The surface of this Cupin domain-containing protein from Burkholderia poses a mixed chemical problem. Aromatic and aliphatic side chains sit among acids, arginines and loops whose backbones offer hydrogen bonds. A binder has to cover the greasy parts while giving each polar group it buries a partner as good as the water it displaces.

The target sequence: MKLGLNESLARLDDEGTLFTTLFRHGTRDVELYRPRVEDGQTPHTRDEIDVITTGASRFVVDGRECGVAAGDTLFVPAHAAHRFVGFSDDFSTRVFFHGPEGGERARDA

The starting design, an 89-residue minibinder: GEALVLKAGDRTLKVIKNEKTKKYDVEVKDGNKTLTLKDVPSLVIIIQRQSSTHPVLVIVEHENKKYYFQFALKNGSKKFDKFKFKVEN

This is the structural model for those sequences.
């Protein structure tokens, strides 16, 4: 199965929404997210990986801020407050929710 | 131009940015009814992507009124199919 970016972006516009689940398998939810105007998302109960697909933004997590752009990967642990700030008009991100409610433990070394 | 479009069936919320004033016009259509809020300075958007019933709420303050526009999924739908709004003075 291929989850094409252009098709996924067109699907957001067709559905009239900011996010859409593209694929579900096991504990994994694969989503395309395109915040507009303001990113007022609430914390998620599972671990999250983002891969920025288009555009650029600032990203705030637990009070720390960094710049992100297409190709960058982010990890957001379960329950961490996070949001994109000052994102470009074309900003979009591929989002992977995974694992159990409450998140996963770090692997022992 | 258009900064945001949310749809639930035939109901829409559009946010149009005026590049000269940097303010927003909010247009809500529900069948034959249209609500227009002009010169809105900012919007609050709350997103709960893991909520199956209340994933998006748009809050607008305009002329001493507070508008709550809620878009919701029903019965495992991937598209919004429920729209509700409330006005407080």
């Amino acid at each position: 199965m291929k989850l094409g970016l252009n098709e996924s972006l067109a699907r957001l516009d067709d559905e009239g929404t900011l996010f859409t689940t593209l694929f579900r398998h096991g504990t994994r939810d694969v989503e395309l997210y395109r915040p507009r105007v303001e990113d007022g998302q609430t914390p998620h109960t599972r671990d999250e990986i983002d891969v920025i697909t288009t555009g650029a933004s600032r990203f705030v997590v637990d009070g720390r801020e960094c710049g992100v752009a297409a190709g960058d990967t982010l990890f957001v642990p379960a329950h961490a407050a996070h949001r994109f700030v000052g994102f470009s008009d074309d900003f979009s991100t591929r989002v992977f929710f995974h694992g159990p409610e409450g998140g996963e433990r770090a692997r022992d070394a | 131009g258009e900064a945001l479009v949310l749809k639930a069936g035939d109901r829409t919320l559009k946010v149009i940015k005026n590049e000269k004033t940097k303010k927003y016009d909010v247009e809500v259509k529900d069948g034959n009814k249209t609500l227009t809020l002009k010169d809105v300075p900012s919007l609050v958007i709350i997103i709960q992507r893991q909520s199956s019933t209340h994933p998006v709420l748009v809050i607008v303050e305009h002329e001493n009124k507070k508008y709550y526009f809620q878009f919701a999924l029903k019965n495992g739908s991937k598209k919004f199919d429920k729209f509700k709004f409330k006005v407080e003075n």

All structures and binding outcomes here are computed predictions, and none comes from an assay. Each candidate adds mutations to the best design so far, called the reference, and replaces it only if predicted to bind better.

Versus the starting reference, I47F/Q48G/R49D is predicted to bind far worse, with no reliable bound structure. Originally, binder Ile47, on strand 5, nestles against target Leu18, Phe19, Tyr33 and Gln41, while binder Arg49 forms salt bridges with target Glu31 and Glu48. Aspartate would face those acids with their own charge, phenylalanine may crowd the site, and glycine may loosen the strand. Any of these could be responsible.

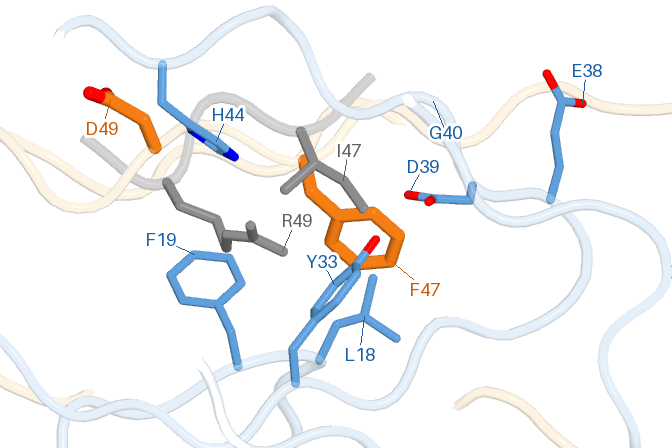
R49D and I47F laid onto the reference pose near target Phe19, Tyr33 and His44, with old side chains gray, new ones orange and target residues blue. These views use one predicted model apiece and draw its polar contacts as dashes; a bond that most other predictions lack is treated as absent in the text.

With R49E/K78G, the binder is expected to bind far less tightly, and again cannot be placed with confidence. Binder Lys78 sits near the like-charged target Arg11, so removing it ought to ease repulsion. Suspicion falls more on binder Glu49, which would bring an acid to the target's glutamates, though this pair does not isolate it.

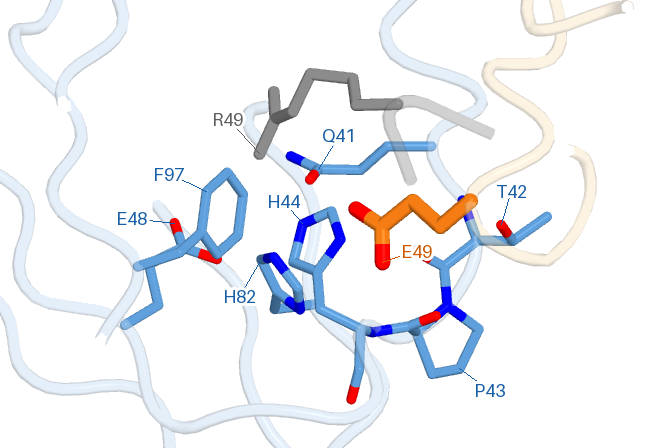
R49E laid onto the reference pose, among target Gln41, His44, Glu48 and Phe97.

Introducing I47M/Q48M/P55W leaves predicted affinity about the same, so the reference stays. Binder Met47 keeps contact with target Phe19 and Tyr33 and retains the backbone hydrogen bonds to target Gly40 and Thr42, but lets go of Leu18 and Gln41. Binder Met48 only grazes the target, and Trp55 makes no lasting contact. A flexible hydrophobic chain seems tolerable at position 47, although new backbone hydrogen bonds elsewhere may offset a cost.

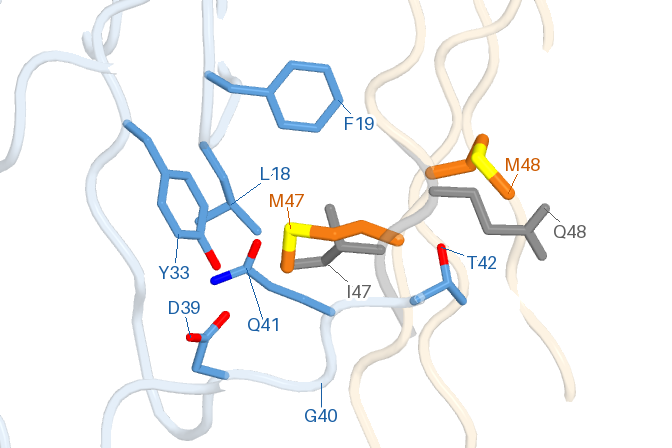
I47M and Q48M beside target Phe19, Tyr33, Gly40 and Thr42.

Against the reference, A3G/I45V/K78M binds worse in the prediction. Binder Gly3 gains a backbone hydrogen bond to target Arg36, and binder Met78 leans on target Thr21. Binder Val45, however, loses the contact isoleucine made with target Val37, while keeping its backbone bond to target Gly40. The shorter side chain is a plausible cause, as is the flexibility glycine brings to strand 1.

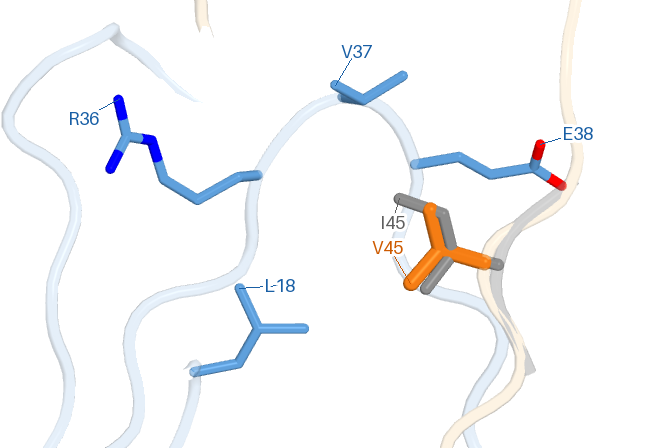
I45V next to target Leu18, Arg36, Val37 and Glu38.

With K78D alone, the binder is expected to bind more tightly, and this candidate becomes the reference. The loop lysine that crowded target Arg11 with positive charge gives way to an aspartate that forms a salt bridge with target Arg24. Turning repulsion into attraction is the likely explanation. Nearby, binder Phe80 also gains contact with target Phe19.

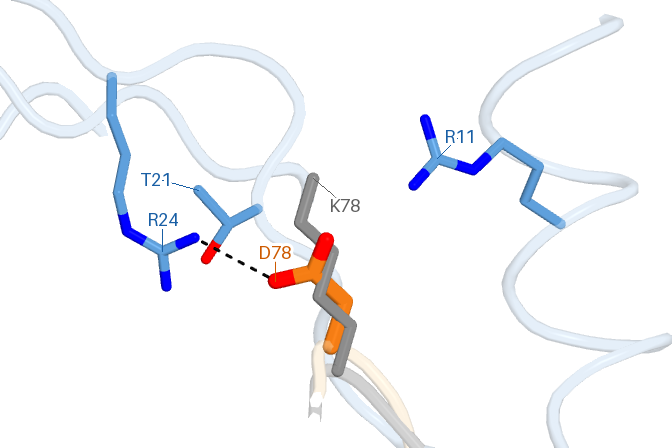
K78D with target Arg11, Thr21 and Arg24.

Introducing L6F/I46V sharply lowers predicted affinity, leaving no trustworthy model of the complex. Binder Leu6 rests on target Thr17, right beside the backbone hydrogen bond between binder Lys7 and target Gly16. A bulky ring might pry that stretch apart. Binder Ile46 hardly meets the target, but it lies within strand 5, so an indirect effect is also possible.

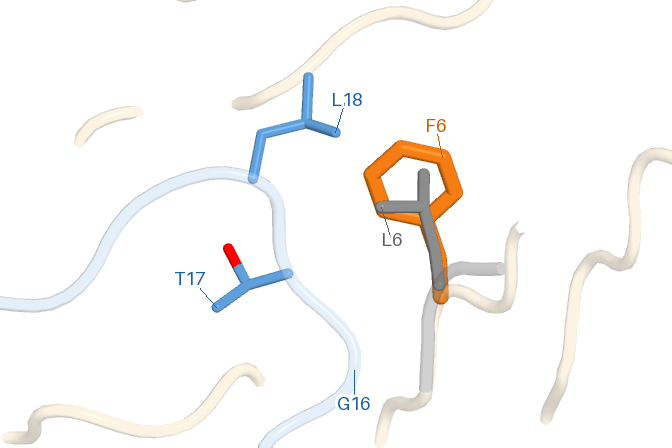
L6F beside target Gly16, Thr17 and Leu18.

Versus the reference, R49Y is predicted to bind worse. In this reference, binder Arg49 hydrogen-bonds to target Gln41 and lies against target Thr42, His44 and Phe97. Tyrosine preserves much of the packing and finds a hydrogen bond to target Glu31, but gives up the one to Gln41. A neutral ring probably suits this acidic neighborhood less well than a cation, even though the current reference model shows no salt bridge here.

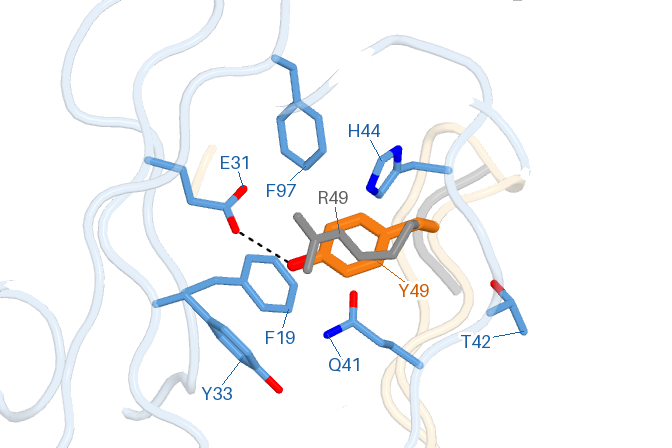
R49Y among target Glu31, Gln41, His44 and Phe97.

With K79D, the binder is expected to hold less tightly. Binder Lys79 lies along target Glu15, and aspartate puts a negative charge beside that acid. The same swap helped one position earlier in the loop, which suggests that charge must be matched to each residue's immediate neighbors on the target.

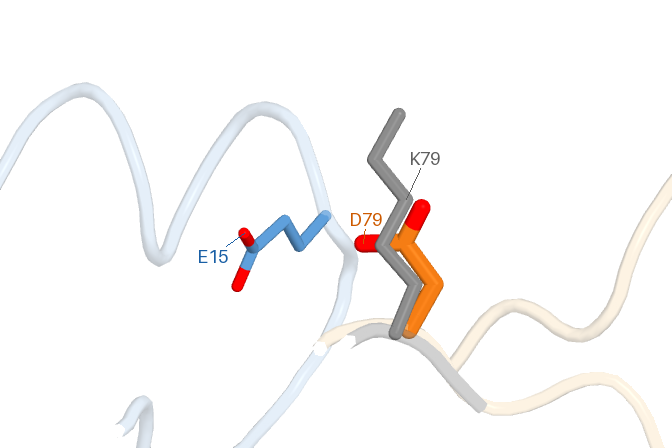
K79D next to target Glu15.

Introducing L43H/F80N causes a large drop in computed affinity, and no dependable binding arrangement emerges. Binder Leu43 normally covers target Val37, while binder Phe80 covers target Thr17 and Phe19. Both loop residues become more polar, probably sacrificing hydrophobic contact in separate places. Their shares of the loss cannot be separated.

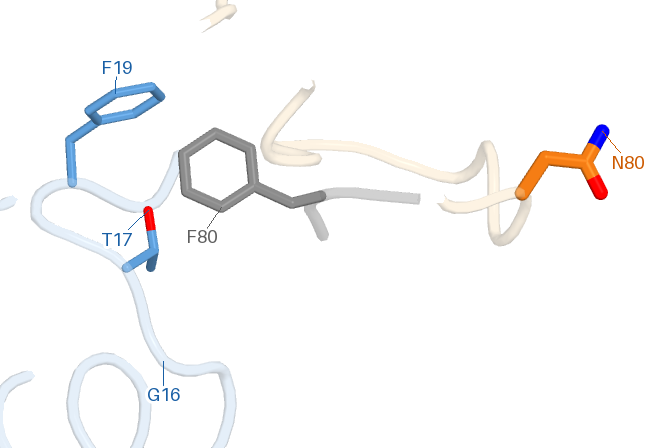
F80N laid onto the reference pose, near target Gly16, Thr17 and Phe19.

Compared with the reference, V5F/T34V/I47L is predicted to bind better, and all three mutations carry forward. Binder Phe5 settles onto target Gly16, which valine only brushed; glycine leaves its backbone exposed for a flat ring to cover. Binder Lys7 also gains a hydrogen bond to the backbone of target Asp14. Binder Leu47 keeps target Phe19, Tyr33 and Gln41 but loses Leu18 and its backbone bond to Gly40, while binder position 34 has no steady contact either way. Strand 1 looks like the source of the gain, but no mutation is tested alone.

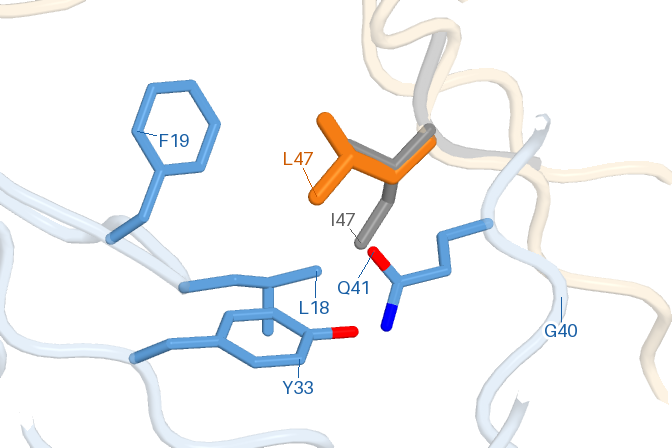
I47L among target Leu18, Phe19, Tyr33 and Gln41.

With L43V/Q48E, binding is expected to weaken. Binder Val43 scarcely reaches target Val37, which leucine covered, and binder Glu48 stays as peripheral as the glutamine was. Strand 5 also adjusts: the backbone bond to target Gly40 passes from binder Ile45 to Leu47, which loses touch with target Phe19. Lost reach at position 43 may explain this, though the added charge could contribute.

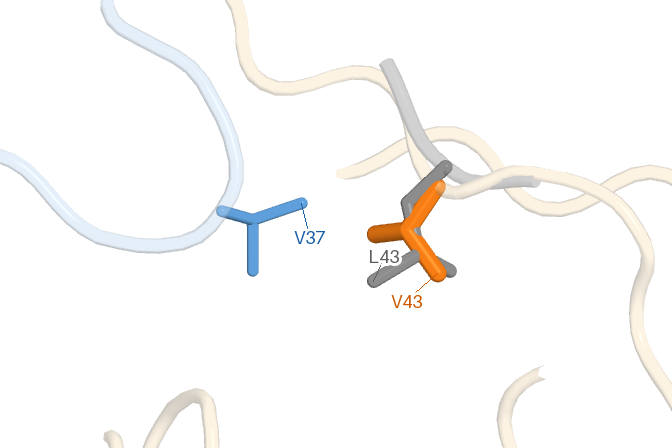
L43V beside target Val37.

Introducing A3M/K7R/L73F decreases predicted affinity. Binder Met3 keeps the backbone bond to target Arg36, and binder Phe73 still meets target Phe19. Binder Arg7 retains hydrogen bonds to target Asp14 and Gly16 but no longer rests on Glu15. Some packing disappears elsewhere, including that of binder Phe80 on target Phe19, yet these modest changes point to no clear cause.

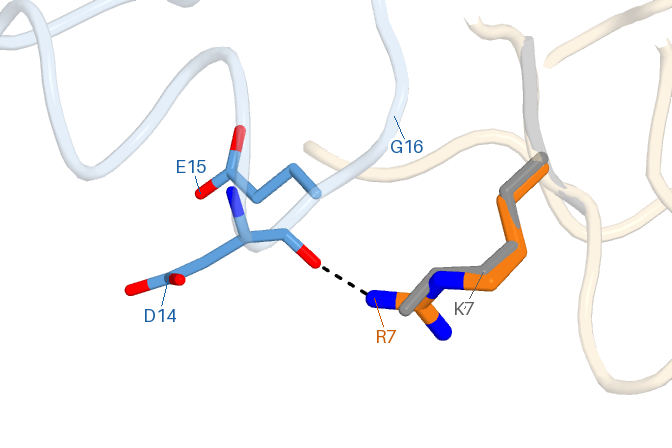
K7R along target Asp14, Glu15 and Gly16.

Versus the reference, L43K/L47V is modelled as binding far worse. Binder Lys43 abandons target Val37, and strand 5 slips along the target's loop. Binder Val47 now pairs its backbone with target Glu38 and Gly40 instead of Thr42, leaving target Phe19 and Tyr33 behind, and binder Ile45 loses its backbone bonds to the target. The original side chains apparently help hold the strand in register.

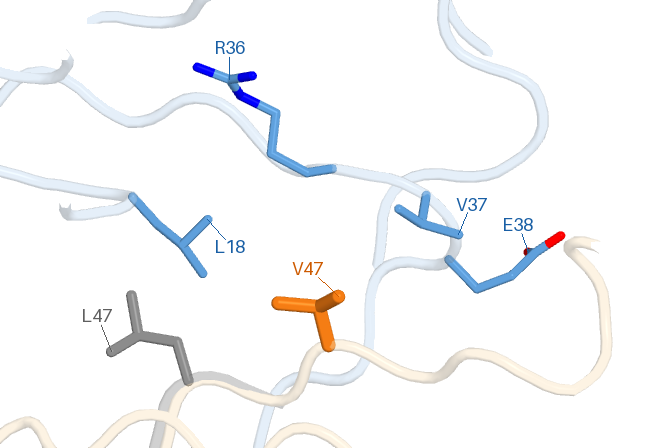
L47V near target Leu18, Val37 and Glu38, with the old binder laid onto the new pose.

With L43E/V44D, the binder is expected to bind far less tightly. Neither new acid keeps a steady contact, so the packing of binder position 43 on target Val37 is gone, and binder Ile45 again loses its hydrogen bonds to target Glu38 and Gly40. Carboxylates are poor partners for valine and may be repelled by target Glu38, peeling this end of the strand away.

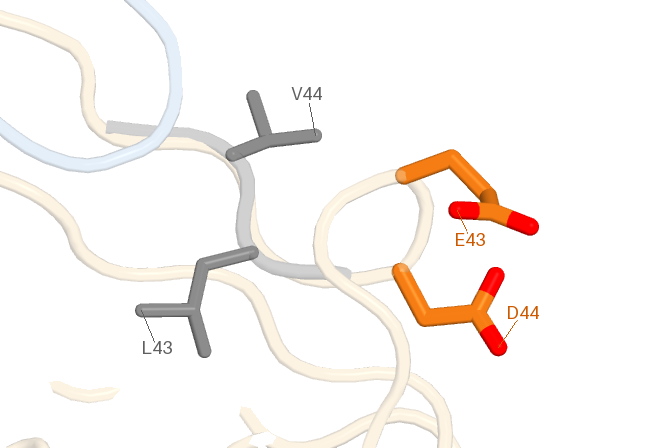
L43E and V44D, with the old binder laid onto the new pose and no target residue near enough to draw.

Introducing A3S/Q50V/H54Y greatly reduces predicted affinity. Binder Ser3 preserves the backbone bond to target Arg36. In the loop after strand 5, however, binder Val50 loses glutamine's light contacts, and binder Tyr54 fails to sit on target Phe19 as histidine did. Binder Arg49 also disengages from target Thr42. The loop may accommodate a branched residue or a larger ring poorly, but which matters more is unresolved.

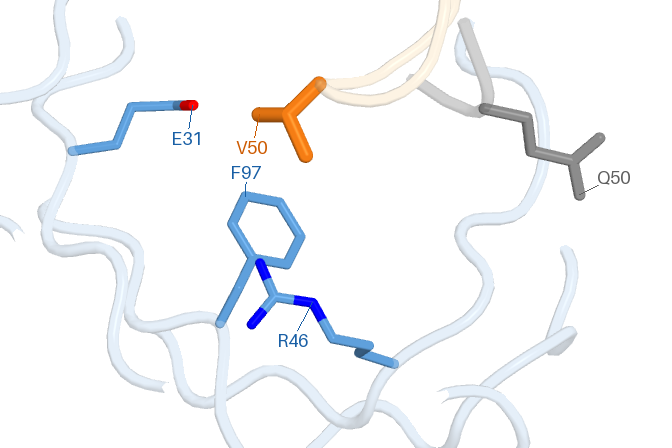
Q50V with target Glu31, Arg46 and Phe97, the old binder laid onto the new pose.

Against the reference, L47I/H54S is predicted to bind better and takes its place. Restoring binder Ile47 recovers contact with target Leu18 and the backbone bond to target Gly40. Binder Ser54 still touches target Phe19, and binder Arg49 now lies against target Phe19, Glu31 and Tyr33, while releasing Thr42. Isoleucine's shape may seat the strand better, or the small serine may give the loop room; the pair shares the credit.

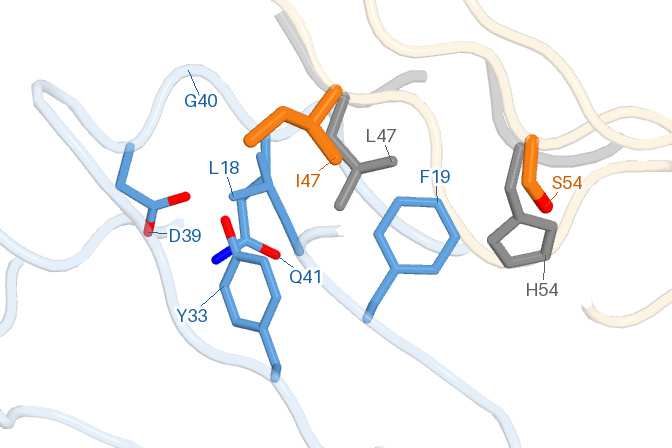
L47I and H54S around target Leu18, Phe19, Tyr33 and Gly40.

With F5S/Y24Q, the binder is expected to bind less tightly. Binder Ser5 only skims target Gly16, where the ring had rested, and binder position 24 remains at the fringe of target Val37. Binder Leu6 also loses target Thr17, and binder Ile45 its backbone bond to target Gly40. This fits a useful role for the ring at position 5, though removing the binder's Tyr24 could matter too.

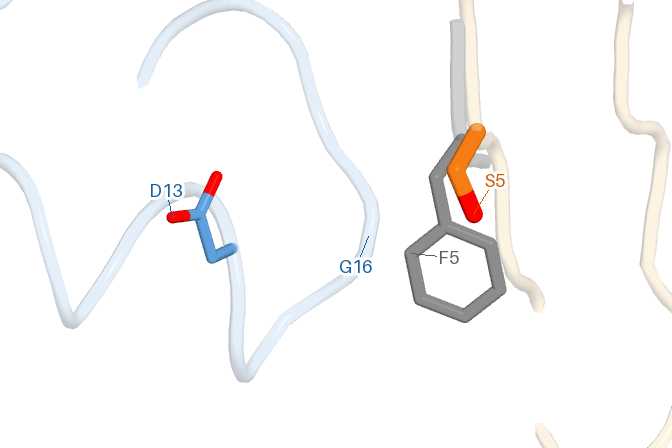
F5S near target Asp13 and Gly16.

The best design overall is the L47I/H54S candidate, which differs from the start by V5F/T34V/H54S/K78D. It is predicted to bind far better than the starting design, and its modelled interface is confident.

Its sequence: GEALFLKAGDRTLKVIKNEKTKKYDVEVKDGNKVLTLKDVPSLVIIIQRQSSTSPVLVIVEHENKKYYFQFALKNGSDKFDKFKFKVEN

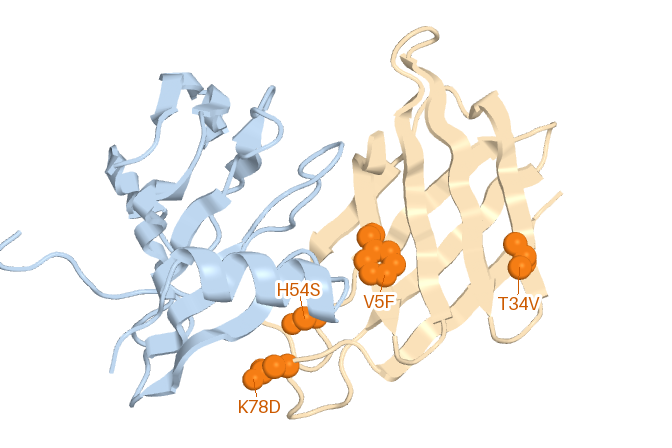
The whole final complex, with the target pale blue, the binder pale orange and side chains that differ from the start as orange spheres.

The predictions favor a binder that lays strand 5 along the target loop from Val37 to Thr42, with backbone hydrogen bonds supported by hydrophobic side chains. That means leucine at binder position 43 and isoleucine at 45 to cover target Val37, and isoleucine at 47 against target Leu18, Phe19 and Tyr33, where leucine and methionine also appear workable. Just beyond, binder position 49 prefers arginine, facing target Glu31 among aromatic rings.

Strand 1 supplies another grip, with binder Phe5, Leu6 and Lys7 along target Asp14 to Thr17. In the binder's loops, the favored pattern is an acid at 78 for target Arg24, lysine at 79 for target Glu15 and phenylalanine at 80 for target Thr17 and Phe19, with a small residue fitting well at 54.

The clearest things to avoid, each tested alone, are tyrosine at binder position 49 and aspartate at 79. Combined mutations also argue against acids at 49, shorter or polar residues at 43, valine at 45 or 47, polar residues at 5 or 80, and large rings at 6, 47 or 54. Across the site, the predictions reward side chains that reach their hydrophobic partners without disturbing the backbone pairing, and charges that complement the target residue directly opposite.